Target, an allergen V5/Tpx-1 family protein from Streptomyces: MVEASAAPAAPQAAGALPAAQAKVLELVNQARAAAGCPALTANEKLTKAAQDHSADMAAHRNMSHTGSDGSDAGQRITRAGYQWRTYGENVAYGYSTPEQVMEGWMNSPGHKRNILDCSYKEIGIGLAQPGQYWTQDFGATR

Starting minibinder: LLEFAESLIKKYKKKGMSKYELNEMRHKAAIELHEKKGVPILFSVILIYILTGRTDVPLWDAQDLLEYIKKNFPEDKELIKKLEEAVERLKNQ

Structure prediction before any mutation:
């Protein structure tokens, strides 16, 4: 067991998210389990795309799926190096806690459909200040 | 609800606003709409975006807002008509 000592103390790849984003992931996976979908795992490329988009929305005071450079979510995810076969994106503004933003998304049919789409395997989550700009980027490769 | 949302926009919108100032106005109006009328924040933002001429609202956001308003503010026939028109415009983009 050459590298077993590193696994529990390894960088928390799935848990490297800040606390708020980690809580969103937990809540997403609770909703998915209740719906019979497999749990999503955090992906660092999707997380980079989501965090960069949250920062862009905050810098421009603009809740949108279109980046300030005109990019859509697929383009941003591709630029981050994620080789998607399918993707989805949820955004939000103004929710102060993970529980509040999850409630907001789950009470919106379009956003709920992304969260409960069993075809996704991975997720990235971003949050930026000022203004509480949230991004979820969902994906599955090839 | 329409009349109140329009009063918030009139209250905060000023001639010559930068793009950032206009978005800040939109979000300030949306938060007040949420606080005073109980419309969820997401729907409040989408409503203010539509009423202030944003054309980059996703079709499904506009559709979900329309259904929310029909269920929760059925008496506001003018708002429902405006949102139906907005949905139709977005379908044709």
């Amino acid at each position: 067991m050459v590298e077993a000592s590193a696994a529990p103390a390894a960088p928390q790849a799935a848990g490297a998210l800040p606390a708020a984003q980690a809580k969103v992931l937990e809540l997403v996976n609770q909703a998915r389990a209740a719906a019979g979908c497999p749990a999503l795992t955090a992906n660092e490329k999707l997380t980079k795309a989501a965090q960069d988009h949250s920062a862009d929305m905050a810098a421009h005071r603009n809740m949108s799926h279109t980046g300030s450079d005109g990019s859509d979510a697929g383009q941003r995810i591709t630029r981050a190096g994620y080789q998607w076969r399918t993707y989805g994106e949820n955004v939000a503004y103004g929710y102060s806690t993970p529980e509040q933003v999850m409630e907001g998304w789950m009470n919106s049919p379009g956003h709920k459909r992304n969260i409960l789409d069993c075809s996704y395997k991975e997720i990235g989550i971003g949050l930026a200040q000022p203004g509480q700009y949230w991004t979820q980027d969902f994906g599955a490769t090839r | 609800l329409l009349e109140f949302a329009e009063s918030l926009i009139k209250k905060y919108k000023k001639k010559g606003m930068s793009k950032y100032e206009l978005n800040e106005m939109r979000h300030k109006a949306a938060i007040e709409l949420h606080e005073k009328k109980g419309v969820p924040i997401l729907f409040s933002v989408i409503l203010i975006y539509i009423l202030t001429g944003r054309t980059d609202v996703p079709l499904w956001d506009a559709q979900d807002l329309l259904e929310y308003i029909k269920k929760n503010f059925p008496e506001d026939k003018e708002l429902i008509k405006k949102l139906e028109e907005a949905v139709e415009r977005l379908k044709n983009q």

All structures and binding effects described here were computed, not measured.

## Mutant 1: I41L

I41L altered a binder residue in helix 3 that rested against target Tyr95. Benchmarked against the starting design, the mutant ranked higher for predicted binding and became the reference, the design on which further replacements were made. Leu41 kept Tyr95 and also reached target Gly94, while binder Tyr20 left target His60. Moving the side-chain branch outward probably improved the fit.

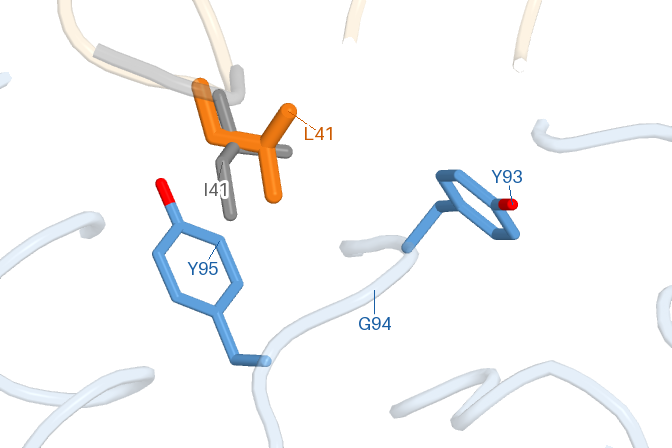
I41L beside target Tyr93, Gly94 and Tyr95, with the old side chain gray, the new one orange and target residues blue. The close-ups each come from a single predicted structure, whose polar contacts are dashed; a bond that most other predictions lack is treated as absent in the text.

## Mutant 2: D56Y

D56Y replaced a binder loop aspartate that hydrogen-bonded to target Ser64. Introduced into the reference, it produced a large predicted loss in binding and was dropped. No reliable complex emerged. The bulky ring may have been unable to reproduce the short polar link.

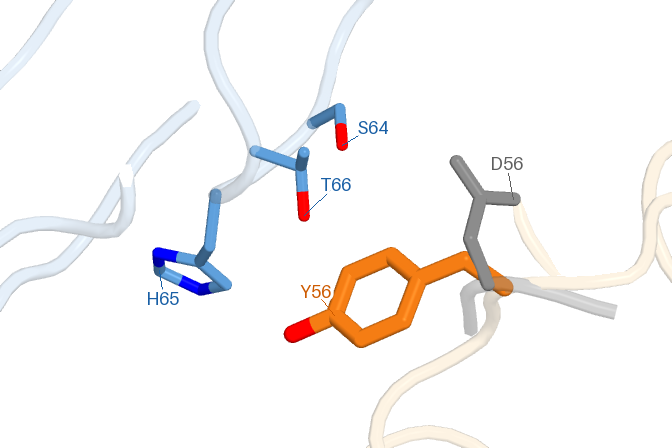
D56Y near target Ser64, His65 and Thr66.

## Mutant 3: F43K

F43K changed a helix 3 residue that only grazed target Asn107, Ser108 and Pro109. It was expected to weaken binding greatly and was not kept. Lys43 hydrogen-bonded to the Asn107 backbone, and binder Leu42 gained contact with target Met63. These gains did not explain the result, although partly burying a charge may have been costly.

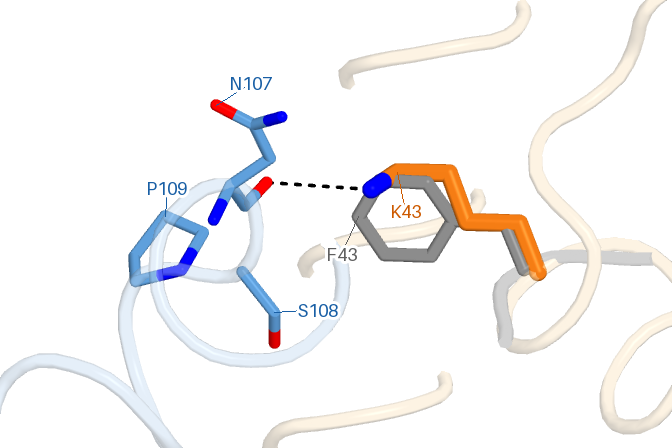
F43K beside target Asn107, Ser108 and Pro109.

## Mutant 4: D64V

D64V modified binder helix 4, where Asp64 lay against target Pro109 and hydrogen-bonded to the Gly110 backbone. Predicted affinity fell sharply, and the reference stood. The mutant could not be placed with confidence, plausibly because a valine side chain cannot supply that hydrogen bond.

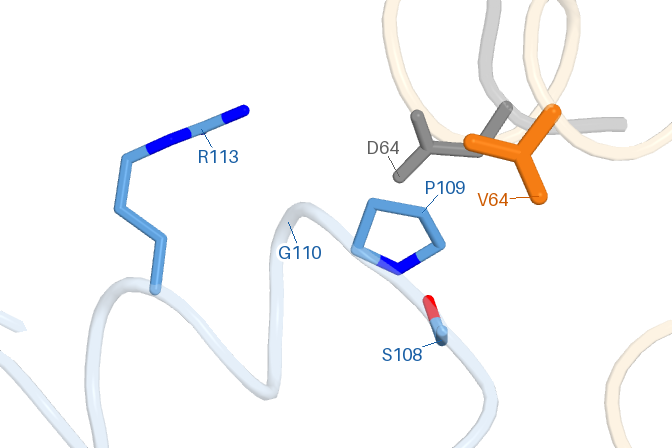
D64V near target Ser108, Pro109, Gly110 and Arg113.

## Mutant 5: F43I+P58D

F43I+P58D replaced two lightly engaged binder residues: Phe43, at the edge of target Asn107 to Pro109, and loop residue Pro58, which brushed target His65. Computationally, the mutant bound more favorably than the reference, and both replacements were carried forward.

Ile43 settled against target Ser108. Asp58 contacted His65 and hydrogen-bonded to its backbone and to target Ser64 and Thr66. Binder Pro40 now met target Asn107, and binder Leu41 gained a backbone hydrogen bond to target Tyr95, while helix 2 lost some packing. A short carboxylate appeared well suited to the target's polar loop, but neither replacement was tested alone.

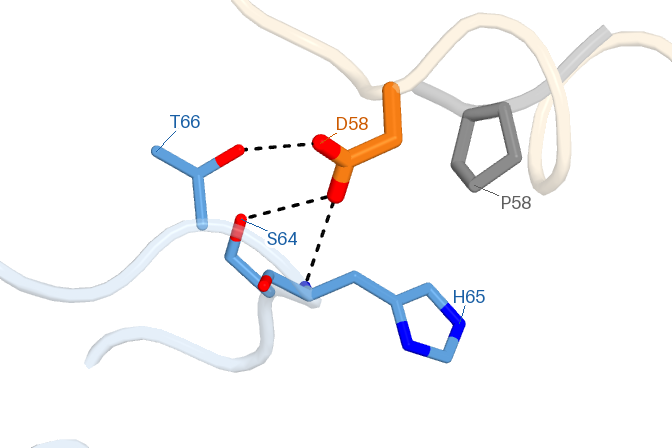
P58D beside target Ser64, His65 and Thr66.

## Mutant 6: L42M

L42M altered a helix 3 leucine nestled among target Met63, Tyr95, Gly104, Trp105 and His111, with a backbone hydrogen bond to Tyr95. With this replacement, modelled binding weakened greatly, so leucine stayed. Met42 retained Tyr95 and Trp105 and reached target Ala92, but lost Met63, Gly104 and His111. The unbranched, flexible chain probably filled this pocket less well.

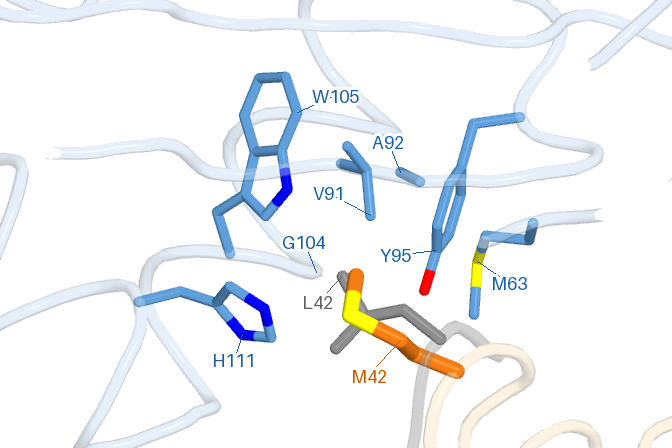
L42M among target Met63, Ala92, Tyr95, Gly104, Trp105 and His111.

## Mutant 7: D58E

D58E lengthened the binder loop residue that hydrogen-bonded to target Ser64, Thr66 and the His65 backbone. Against the reference, the mutant ranked far lower for predicted binding and was discarded. Glu58 still touched His65 but made none of those hydrogen bonds. Since the charge was unchanged, the extra methylene likely pushed the carboxylate out of register.

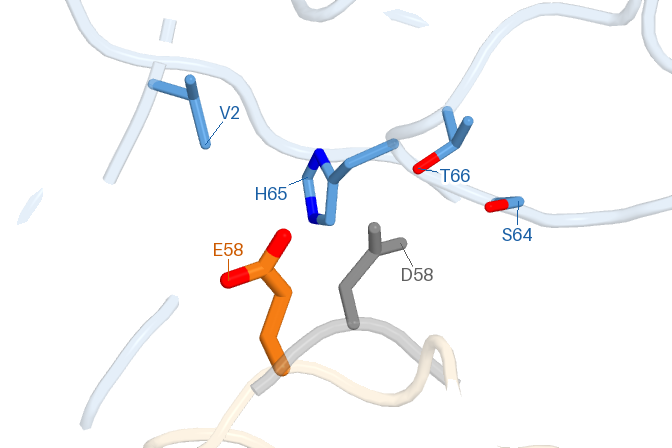
D58E with target Ser64, His65 and Thr66.

## Mutant 8: E24D+P40S

E24D+P40S changed binder Glu24 in helix 2, which lay against target Arg61 in a salt bridge, and binder loop residue Pro40, which touched target Asn107. In the reference, the pair produced a predicted loss in binding and was not adopted. Asp24 kept the salt bridge without the packing, and Ser40 only skimmed target Tyr95. Contacts with target Gly104, Ser108 and Pro109 also disappeared. Losing the rigid proline may have loosened the start of helix 3, though this mutant did not separate the two effects.

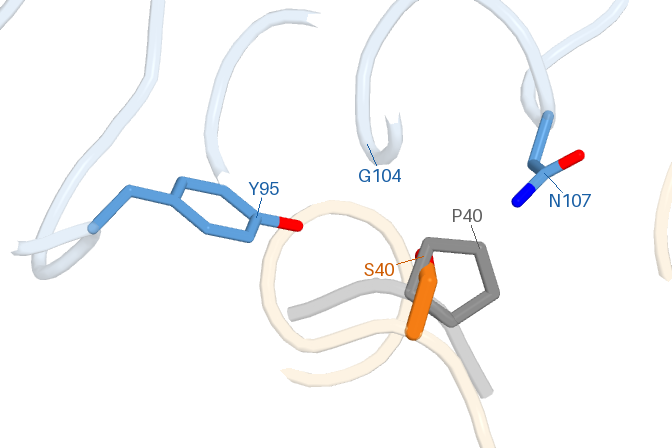
P40S near target Tyr95, Gly104 and Asn107.

## Mutant 9: D64L

D64L replaced binder Asp64, which in this reference touched target Pro109 and hydrogen-bonded to Ser108, His111 and the Gly110 backbone. It was expected to weaken binding severely and was rejected. No dependable binding mode was found. Leucine branches as aspartate does, which suggested that shape could not substitute for a polar tip.

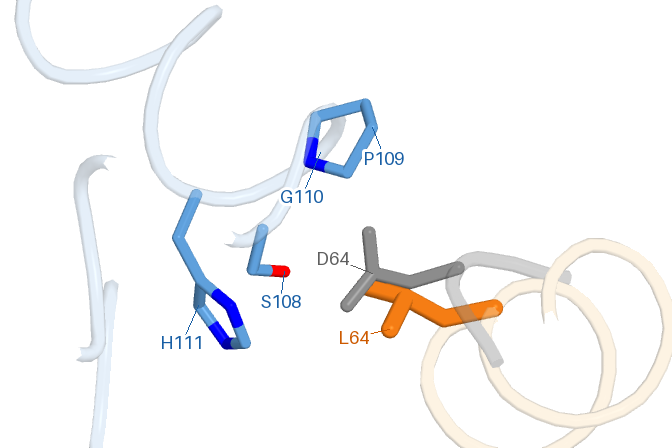
D64L near target Ser108, Pro109, Gly110 and His111.

## Mutant 10: Y20E+W60Q

Y20E+W60Q modified the binder at Tyr20 in helix 2, which had no lasting target contact, and Trp60 in helix 4, which lay over target Gly110 and His111. Predicted affinity held about steady, and the reference was retained. Glu20 touched target His60, while Gln60 kept only Gly110. Helix 2 gained contacts with target Arg61 and Tyr133 as some near the start of helix 3 were lost. Either the large ring was dispensable or gains offset its removal.

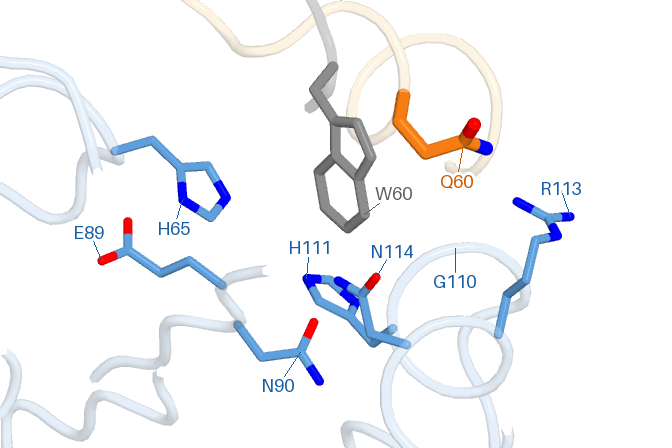
W60Q with target His65, Gly110, His111 and Arg113.

## Mutant 11: L42V+D64W

L42V+D64W shortened the binder leucine in the pocket by target Tyr95 and Trp105, and replaced the aspartate bonded to target Ser108, Gly110 and His111. Computationally, the mutant bound far less favorably than the reference and was set aside. Its position on the target was uncertain. An underfilled pocket, a bulky ring at a polar site, or both could have been responsible.

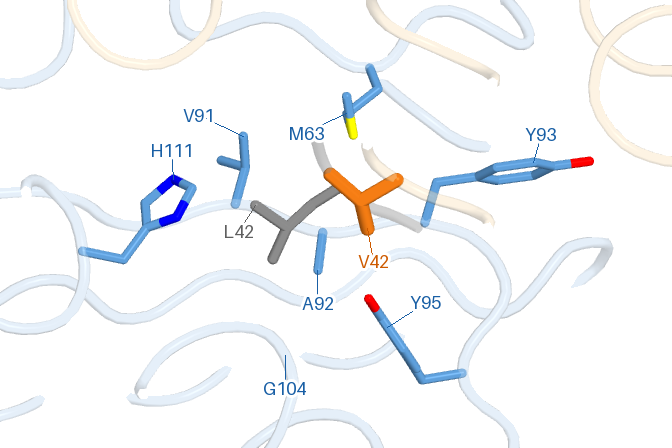
L42V near target Met63, Ala92, Tyr95, Gly104 and His111.

## Mutant 12: R54Q+D58E

R54Q+D58E altered two binder loop residues: Arg54, hydrogen-bonded to target Asn62, and Asp58, bonded to target Ser64, His65 and Thr66. With this pair, predicted binding weakened greatly, and neither replacement was kept. Gln54 preserved the Asn62 bond, whereas Glu58 again lost its hydrogen bonds. D58E alone had been enough for a large loss, so the effect of R54Q remained unclear.

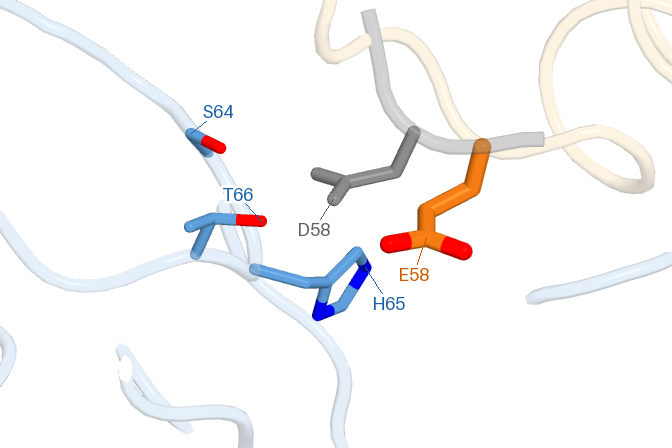
D58E beside target Ser64, His65 and Thr66.

## Mutant 13: I46T

I46T placed a smaller, polar residue in binder helix 3, where Ile46 leaned on target Met63. Benchmarked against the reference, the mutant ranked far lower for computed binding and was dropped. Thr46 made no persistent target contact, and binder Pro40, Leu41 and Leu42 also lost interactions. Hydrophobic contact with Met63 may therefore have helped seat the whole helix.

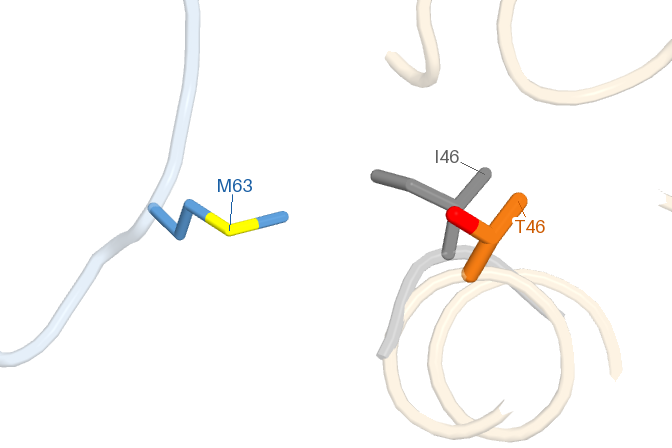
I46T beside target Met63.

## Mutant 14: Y49A

Y49A removed the helix 3 side chain that hydrogen-bonded to the backbone of target Met63. Introduced into the reference, it produced a large predicted loss in binding, and tyrosine was retained. No well-defined complex was obtained, probably because alanine had neither the reach nor the hydroxyl for that bond.

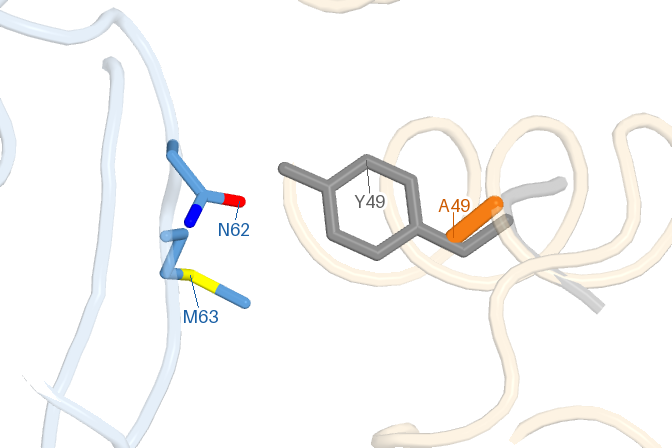
Y49A near target Asn62 and Met63.

## Mutant 15: D64N

D64N converted the acid of binder Asp64, which touched target Pro109 and bonded to Ser108, Gly110 and His111, into an amide. It was expected to improve binding, and this mutant became the reference. Asn64 kept the Pro109 contact and the hydrogen bonds to Ser108 and the Gly110 backbone. The His111 bond was lost, as was one between binder Asp61 and target His65, so contacts alone did not explain the gain. A neutral amide may have been cheaper to withdraw from water.

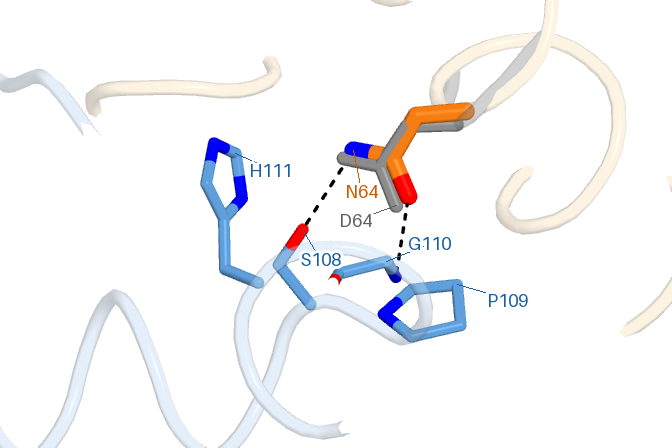
D64N beside target Ser108, Pro109, Gly110 and His111.

## Mutant 16: L42F+N64D

L42F+N64D enlarged binder Leu42, then set against target Tyr95, Gly104, Trp105 and His111, and reverted binder Asn64, which engaged target Ser108 to Gly110. Predicted affinity fell steeply, leaving the reference unchanged. Phe42 touched only target Met63 and His111 and lost the backbone bond to Tyr95, while Asp64 made the same contacts as asparagine. The ring was probably too bulky for the pocket, compounding the reversal of a favorable replacement.

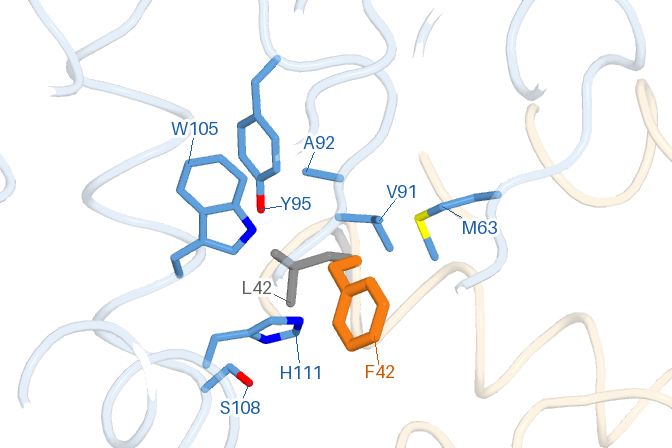
L42F among target Met63, Tyr95, Trp105 and His111.

## Mutant 17: E24W+N64V

E24W+N64V replaced binder Glu24, which rested on target Arg61, and binder Asn64, which hydrogen-bonded to target Ser108 and Gly110. Computationally, the mutant bound much less favorably than the reference and was discarded. It had no trustworthy placement. Valine at position 64 had already been damaging alone, so the part played by Trp24 could not be judged.

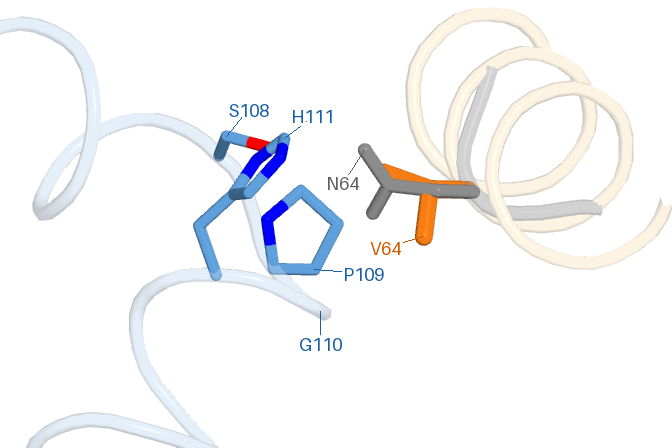
N64V, laid onto the earlier design's pose, with target Ser108, Pro109, Gly110 and His111.

## Mutant 18: E24D

E24D shortened the helix 2 glutamate lying against target Arg61. With this replacement, predicted binding held roughly steady, and the reference kept Glu24. Asp24 formed a salt bridge with Arg61, perhaps offsetting the lost packing. This pointed to P40S as the likelier cause of the loss in mutant 8, although the reference had since changed.

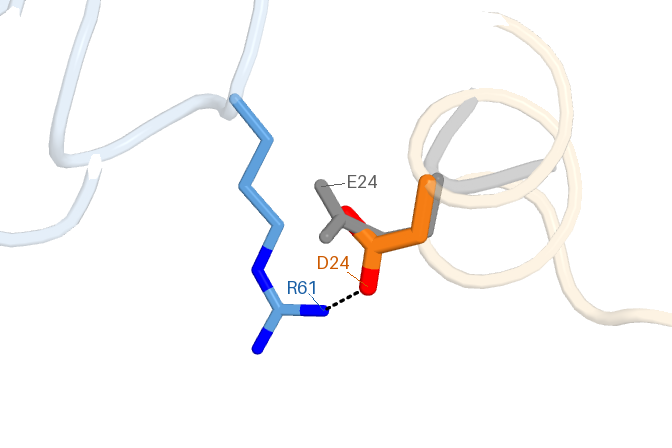
E24D beside target Arg61.

## Mutant 19: Y49E

Y49E substituted an acid for the binder tyrosine that bonded to the target Met63 backbone. Compared with the reference, the mutant ranked far lower for predicted binding and was not kept. The complex could not be modelled reliably. Glutamate is shorter and, when charged, cannot donate a hydrogen bond, which likely made it a poor stand-in for the phenol.

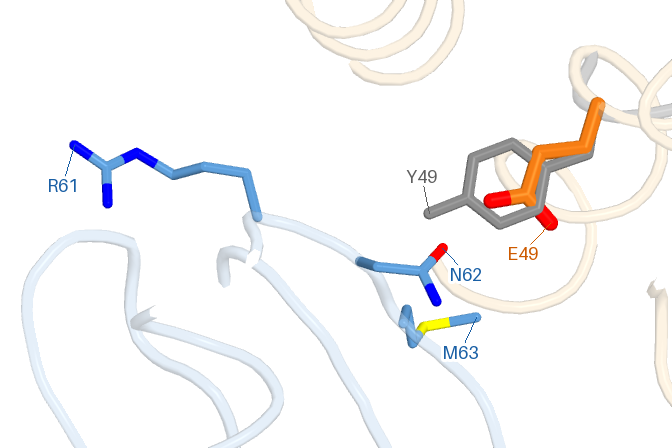
Y49E, laid onto the earlier design's pose, with target Arg61, Asn62 and Met63.

## Final design and target preferences

The best design was mutant 15, carrying I41L+F43I+P58D+D64N. It ranked far above the start for predicted binding, and its interface was modelled with confidence.

Final sequence: LLEFAESLIKKYKKKGMSKYELNEMRHKAAIELHEKKGVPLLISVILIYILTGRTDVDLWDAQNLLEYIKKNFPEDKELIKKLEEAVERLKNQ

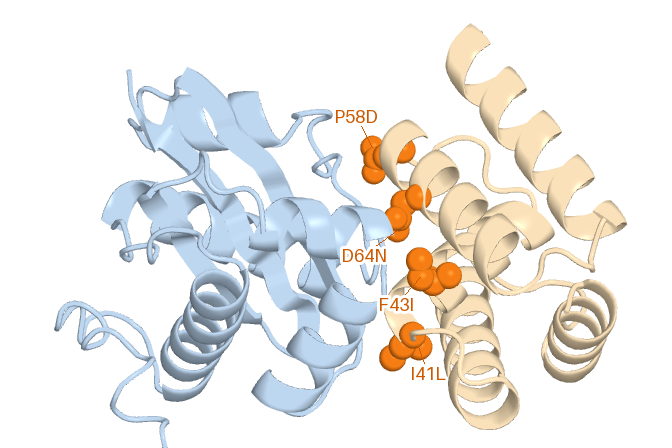
The final complex, with the target pale blue, the binder pale orange and side chains that differ from the start as orange spheres.

The predictions favored an aliphatic face on binder helix 3: Leu41 against target Gly94 and Tyr95, Leu42 in the pocket lined by target Tyr95, Gly104, Trp105 and His111, and Ile46 on target Met63. Binder Ile43, against target Ser108, was favored jointly with Asp58.

Beside this face, they favored precisely placed hydrogen bonds: binder Tyr49 to the target Met63 backbone, the short Asp58 to target Ser64 through Thr66, and Asn64, in preference to aspartate, to target Ser108 and Gly110. Binder position 24 accepted either acid, and positions 20 and 60 tolerated a joint change.

Within the binder, the predictions disfavored methionine at 42 (and probably valine or phenylalanine), lysine at 43, threonine at 46, alanine or glutamate at 49, tyrosine in place of Asp56, a longer acid at 58 and hydrophobic side chains at 64.